An aspartate on a helix of the target, with hydrophobic side chains on either side, is the most distinctive residue of this site on UPF0102 protein SAMN03080601_01564 from Bacteroidia. The binders were a ranked series of variants of a 76-residue helical miniprotein. Every structure and every effect on binding was computed, and none was measured.

Target sequence: MADHNELGKLGEQKAYEYLVDKGYRIVARNWRFKHKEVDLIAYDGEILVVIEVRTRTSSKWEHPRESLTPSKIRFLVLAADEFLNRNKIDNRMRFDVVSCMPVDDDNWEIEHIEDAFTAQVE

Starting binder: SEEEAVEELDYIFAVARYLYGRDGRGPRPLDPEHIAFFIRFFKKALAFLKDPELIKKYEKELKKLERLFRRALAQQ

The predicted pose of the binder on its target:
């Protein structure tokens, strides 16, 4: 029986592959900040994108977009700012969610929500 | 506490940088009323600091927010 940690790692790998195929340039995976991790950081052109990966096991119990709680948003915003400061970059930031769900033996459903914070911060 | 104030200052500034960028070229159009809101809360948190080096650091950040506000006014 695969535990949630193993399924999460598979989902993260699927998100990584999806983003690379889409033309993103991944610059960090599992980047640590304040004892937590940012799943992926990538460039979409000149935009620095911080990506939160969610792995779901069933669409039947889909919670209404709660992957970006206020606490998670606060963490990601602070982490992105620190990443820019440490690397002395001045790129625009964007925050995305990539939701991954295994559908059958070999297939995953990927939903990519670009600029996920704008809808929730306002 | 001073530690809580520092965390709040960091968050306010990070949100402003996300929304407007360091130079006002972020994804959201400049909104002077919203930026004034950030400045008001930034000043409130800054008033809790006692360490001179922290005060100096965050006064520099406040000046960046104030410059962003002036840019927003100039675009009206």

That aspartate, Asp81, formed a salt bridge with Arg17 on the binder's first helix. Along the same helix, Glu7 and Glu8 paired with target Arg74, Tyr11 lay against target Arg74, Val77 and Leu78, and Tyr18 reached the target's strand residues Met93 and Phe95. All swaps were in the binder, each made on the baseline, the best design up to that point.

## Design 1: positions 11, 18 and 61

Together, p.Tyr11Asn, p.Tyr18Leu and p.Glu61Ala weakened predicted binding, and the start remained the baseline. The variant could not be placed reliably. Glu61 had no steady contact, so the loss of one or both tyrosines was the likelier cause.

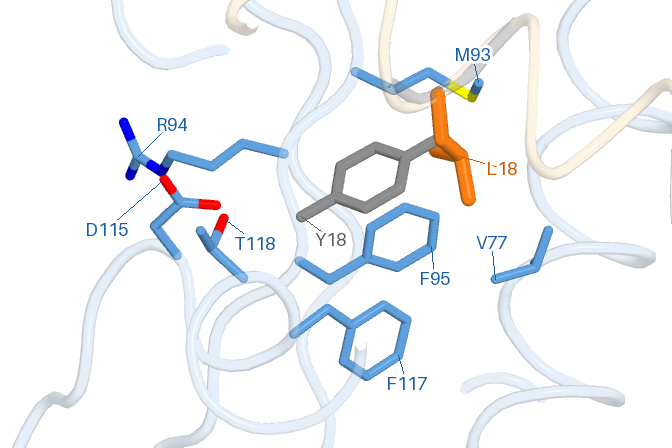
p.Tyr18Leu overlaid on the earlier pose near target Met93 and Phe95, with the old side chain gray, the new one orange and target residues blue. These views use one predicted model apiece and draw its polar contacts as dashes; some don't hold up in repeat predictions, and the text doesn't count them.

## Design 2: position 18

On its own, p.Tyr18Leu strengthened predicted binding and became the baseline. Leucine gave up hydrogen bonds to target Asp115 and Thr118 but kept Met93 and Phe95 and added Val77, Ala80 and Leu84, a plausible hydrophobic fit. The binder also shifted: Tyr11, Ile12 and Val15 gained contacts with the target's C-terminal tail, while Arg17 lost some of its own. In hindsight, this pointed to position 11 as the problem in design 1.

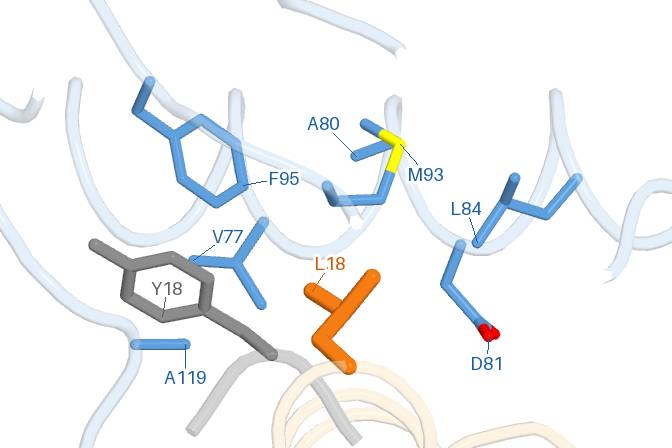
p.Tyr18Leu among target Val77, Ala80, Leu84, Met93 and Phe95.

## Design 3: position 66

Predicted binding was essentially unchanged by p.Glu66Tyr, which was not kept. Neither side chain at this third-helix position made steady contact with the target.

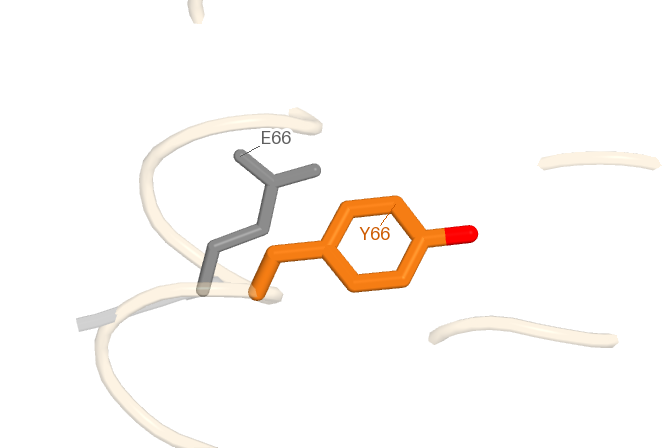
p.Glu66Tyr, with no target residue near enough to draw.

## Design 4: positions 15 and 17

The pair p.Val15Leu and p.Arg17Tyr made predicted binding much weaker and was dropped. No dependable pose emerged. Val15 had rested against target Ala119, Gln120 and Val121, where leucine may have been too bulky, and tyrosine could not replace arginine's salt bridge to target Asp81.

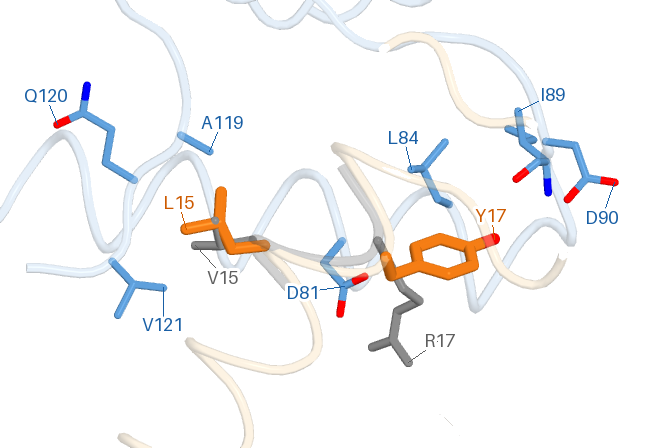
p.Val15Leu and p.Arg17Tyr overlaid on the earlier pose, near target Asp81 and Val121.

## Design 5: position 37

With p.Phe37Lys, predicted binding was stronger, and the swap was carried forward. On the second helix, phenylalanine had leaned on target Val121, whereas lysine hydrogen-bonded to that residue's backbone. A flexible, positive side chain probably suited the acidic end of the target chain.

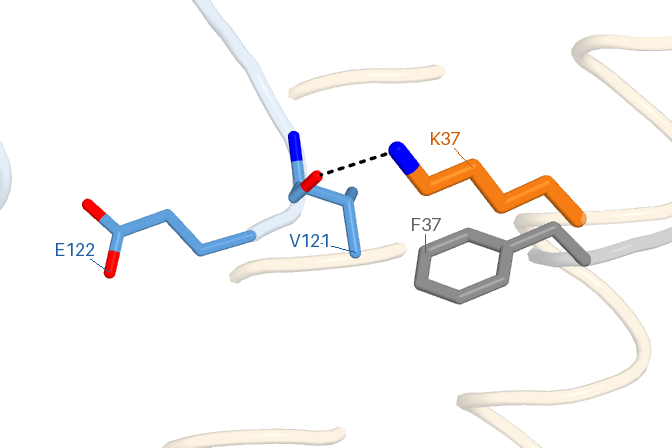
p.Phe37Lys beside target Val121 and Glu122.

## Design 6: positions 11 and 22

Combining p.Tyr11Ala with p.Arg22Glu weakened predicted binding sharply, so the baseline stood. The binder's placement became uncertain. Alanine removed a ring that had covered target Arg74, Val77 and Leu78, along with a hydrogen bond to the Gln120 backbone. Glutamate put a negative charge where the binder's loop had met target Asp90. Either could have been costly.

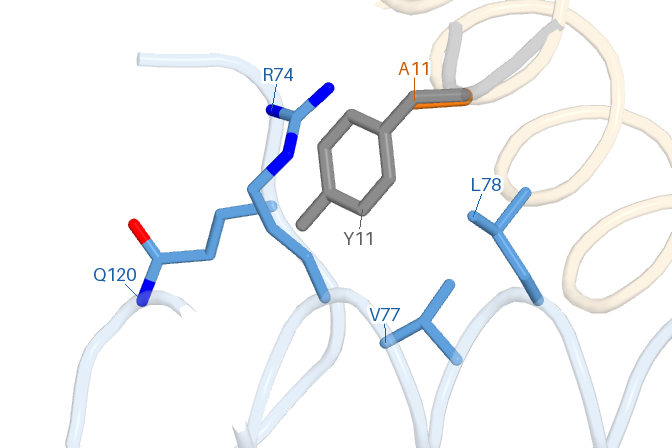
p.Tyr11Ala overlaid on the earlier pose, with target Arg74, Val77, Leu78 and Gln120.

## Design 7: positions 18, 27 and 28

The swaps p.Leu18Tyr, p.Pro27Asp and p.Arg28Asn gave stronger predicted binding, and all entered the baseline. Tyr18 lay against target Met93, Phe95, Thr118 and Ala119. In the binder's loop, Asp27 formed a salt bridge with target Arg92, and Asn28 removed a positive charge that had sat near it. Since leucine had beaten tyrosine earlier, the improved charge pairing was a tempting explanation, but neither loop swap was tested alone.

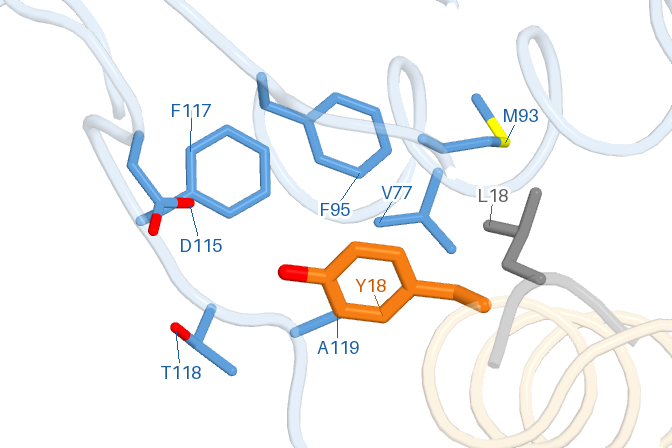
p.Leu18Tyr among target Met93, Phe95, Thr118 and Ala119.

## Design 8: positions 7, 11 and 12

Predicted binding was far weaker after p.Glu7Asp, p.Tyr11Val and p.Ile12Met, and none was retained. There was no trustworthy pose to inspect. Valine probably could not span the target's helix and tail as Tyr11 had, though the other swaps may have disturbed contacts with target Arg74 and Val121.

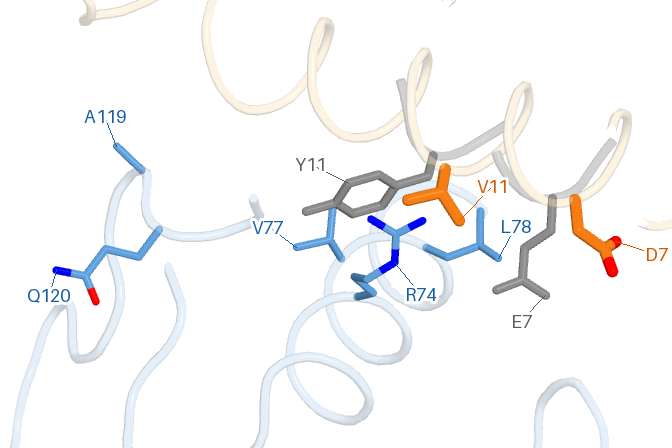
p.Tyr11Val and p.Glu7Asp near target Arg74, Val77 and Leu78.

## Design 9: positions 8 and 22

A design carrying p.Glu8Ala and p.Arg22Val showed much weaker predicted binding and was set aside. It found no convincing placement. Alanine could not keep the salt bridge to target Arg74, nor could valine's side chain hydrogen-bond to target Asn85 as Arg22 had. The two effects were not separable.

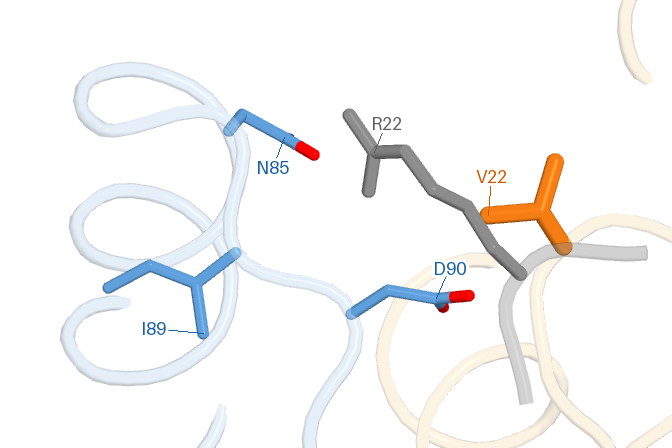
p.Arg22Val overlaid on the earlier pose, near target Asn85, Ile89 and Asp90.

## Design 10: position 19

The single swap p.Leu19Gly weakened predicted binding and was discarded. Leucine had only grazed target Thr118 and Ala119, and glycine made no steady contact, while target Asn85 traded binder Arg22 for Arg17 as its partner. These contacts explained little, but glycine may have destabilized the first helix.

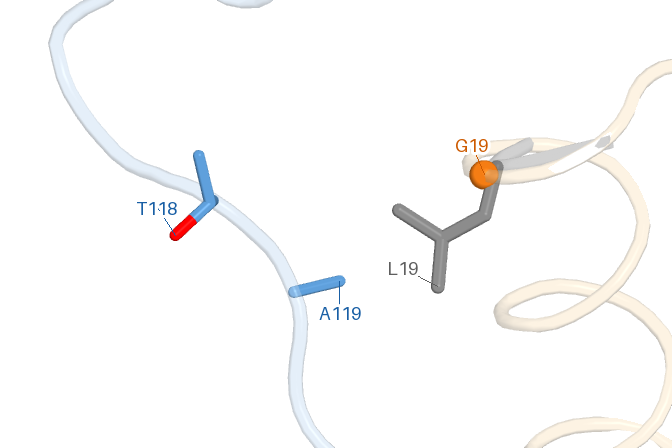
p.Leu19Gly beside target Thr118 and Ala119.

## Design 11: positions 7, 37 and 38

With p.Glu7Lys, p.Lys37Arg and p.Phe38Val, predicted binding became far weaker, leaving the baseline in place. The complex was poorly defined. Lysine at position 7 presumably turned attraction to target Arg74 into repulsion, and the other swaps altered residues that had held target Val121.

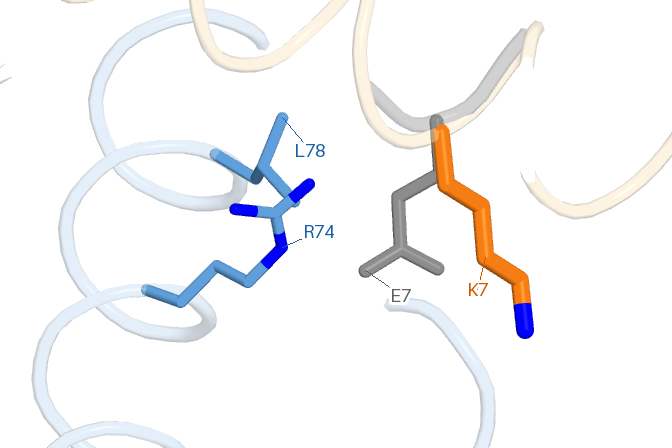
p.Glu7Lys overlaid on the earlier pose, near target Arg74 and Leu78.

## Design 12: positions 13 and 38

Pairing p.Phe13Lys with p.Phe38Met strengthened predicted binding and set a new baseline. Phe13 had made no steady contact, but lysine formed a salt bridge with target Asp81. Met38 kept the contact with target Val121, and binder Arg17 gained target Leu84 and took over Asn85 from binder Arg22. The new salt bridge plausibly helped, although its share was not isolated.

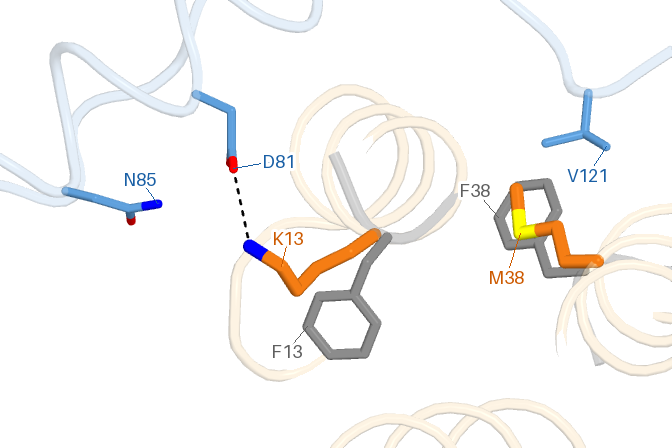
p.Phe38Met and p.Phe13Lys with target Asp81, Asn85 and Val121.

## Design 13: positions 11, 22 and 41

The combination of p.Tyr11Asp, p.Arg22Asn and p.Phe41Glu greatly weakened predicted binding and went no further. No reliable complex was obtained. Acids replaced the rings lying against target Val77, Leu78 and Val121, probably a poor match for those nonpolar surfaces, and the loop's contact with target Asp90 may also have suffered.

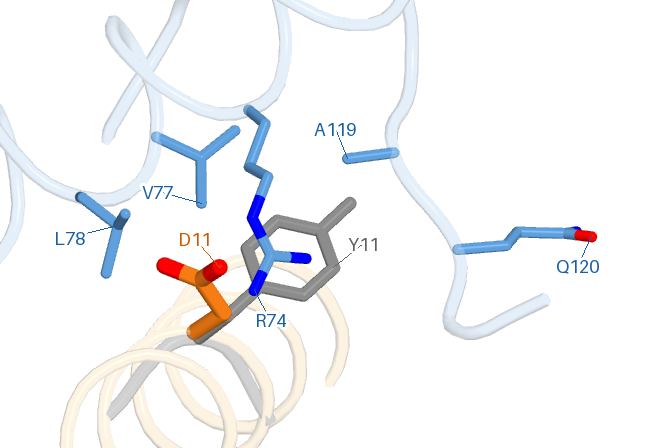
p.Tyr11Asp overlaid on the earlier pose, near target Arg74, Val77 and Leu78.

## Design 14: positions 17 and 18

After p.Arg17Ile and p.Tyr18Leu, predicted binding was much weaker, and the baseline held. The binder sat differently, with both new side chains against target Val77. Arg17 had bridged target Asp81 and Asp90 and hydrogen-bonded to Asn85 and the Ile89 backbone. Isoleucine could do none of this, making it the likelier cause, as Leu18 had once been favorable.

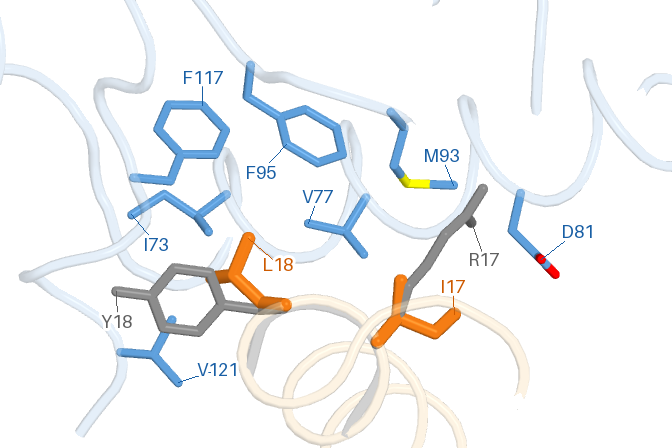
p.Tyr18Leu and p.Arg17Ile near target Val77, Asp81 and Phe95, with the old binder overlaid on the new pose.

## Design 15: position 7

The conservative swap p.Glu7Asp left predicted binding about level and was not adopted. Aspartate kept the salt bridge to target Arg74, lost the contact with target Leu78 and gained a bridge to target Lys34. Charge seemed to matter more than length, suggesting that this swap was not the main trouble in design 8.

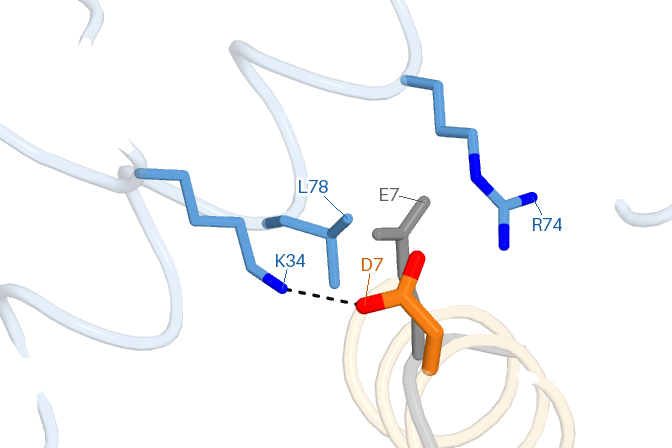
p.Glu7Asp with target Lys34, Arg74 and Leu78.

## Design 16: positions 18 and 37

Introducing p.Tyr18His and p.Lys37Arg weakened predicted binding, so neither stayed. His18 kept tyrosine's packing partners but moved its backbone hydrogen bond from target Phe117 to Ala119. Arg37 bonded to the backbone of target Val121, whereas Lys37 had by then settled against Glu122. Binder Arg17 also lost its bridge to target Asp90, which may have contributed.

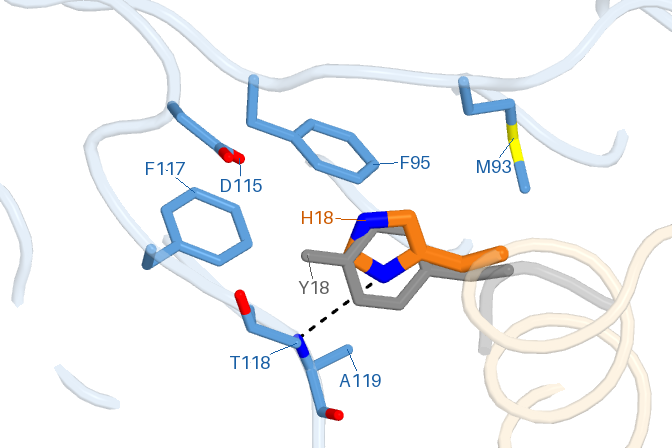
p.Tyr18His among target Met93, Phe95, Phe117 and Ala119.

## Design 17: positions 10, 13 and 14

Made together, p.Asp10Ala, p.Lys13Met and p.Ala14Glu left predicted binding far weaker and were dropped. The pose was unresolved. Asp10 had only brushed target Leu78, but methionine removed a salt bridge to target Asp81, and glutamate probably crowded and repelled that same aspartate.

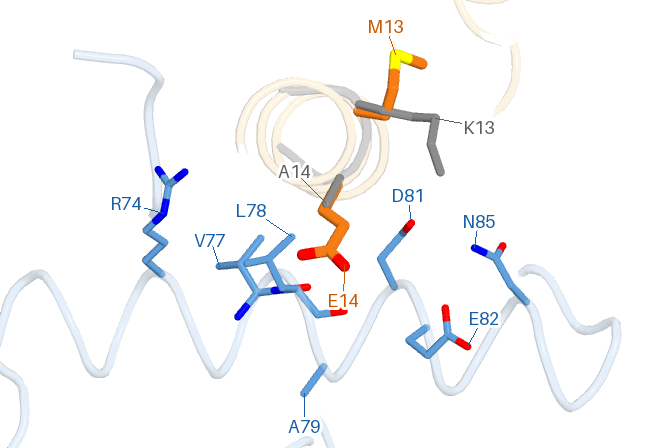
p.Ala14Glu and p.Lys13Met overlaid on the earlier pose, near target Val77 and Asp81.

## Design 18: position 14

With p.Ala14Ser, predicted binding was weaker, and alanine stayed. Serine kept the contacts with target Val77 and Asp81 and even hydrogen-bonded to the latter, so the contacts did not explain the result. Burying a hydroxyl may have cost more than the bond returned.

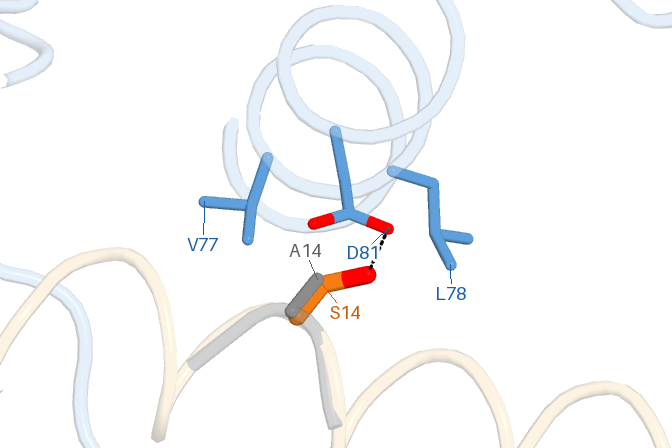
p.Ala14Ser against target Val77, Leu78 and Asp81.

## Design 19: position 17

By itself, p.Arg17Val made predicted binding much weaker and was not kept. Valine scarcely reached target Asp81 and Met93, and the arginine's salt bridges and hydrogen bonds were gone. Binder Arg22 picked up target Asn85, evidently without making up the loss.

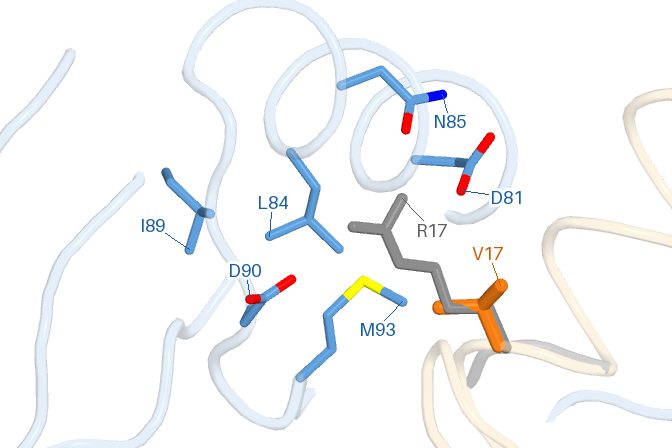
p.Arg17Val with target Asp81, Leu84, Asn85, Asp90 and Met93.

## What the predictions favor

Design 12 was the best overall, with a confidently modelled interface and far stronger predicted binding than the start. It carried p.Phe13Lys, p.Pro27Asp, p.Arg28Asn, p.Phe37Lys and p.Phe38Met.

Final binder: SEEEAVEELDYIKAVARYLYGRDGRGDNPLDPEHIAKMIRFFKKALAFLKDPELIKKYEKELKKLERLFRRALAQQ

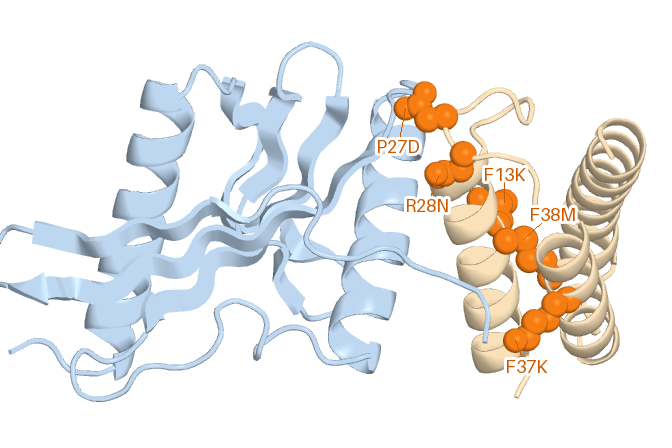
The final complex, with the target pale blue, the binder pale orange and side chains that differ from the start as orange spheres.

The predictions favor a binder whose first helix carries most of the interface. Single swaps support arginine at position 17, reaching target Asp81, Asn85 and Asp90, and a small nonpolar residue at 14. Position 18 suits leucine or tyrosine against target Met93 and Phe95. Tyrosine at 11 appears to link the target's helix and tail, although it was only ever replaced alongside other swaps.

Around this core, the predictions favor complementary charges: acids at binder positions 7 and 8 for target Arg74, lysine at 13 for target Asp81, and aspartate at 27 with a neutral neighbor for target Arg92. Most of that evidence came from combined swaps. On the second helix, lysine at 37 and nonpolar residues at 38 and 41 suit the target's tail.

The changes to avoid, on these predictions, are a short hydrophobic residue at 17, a polar or acidic one at 14, glycine at 19 and, less certainly, loss of the ring at 11, of arginine at 22 or of the negative charges facing target Arg74.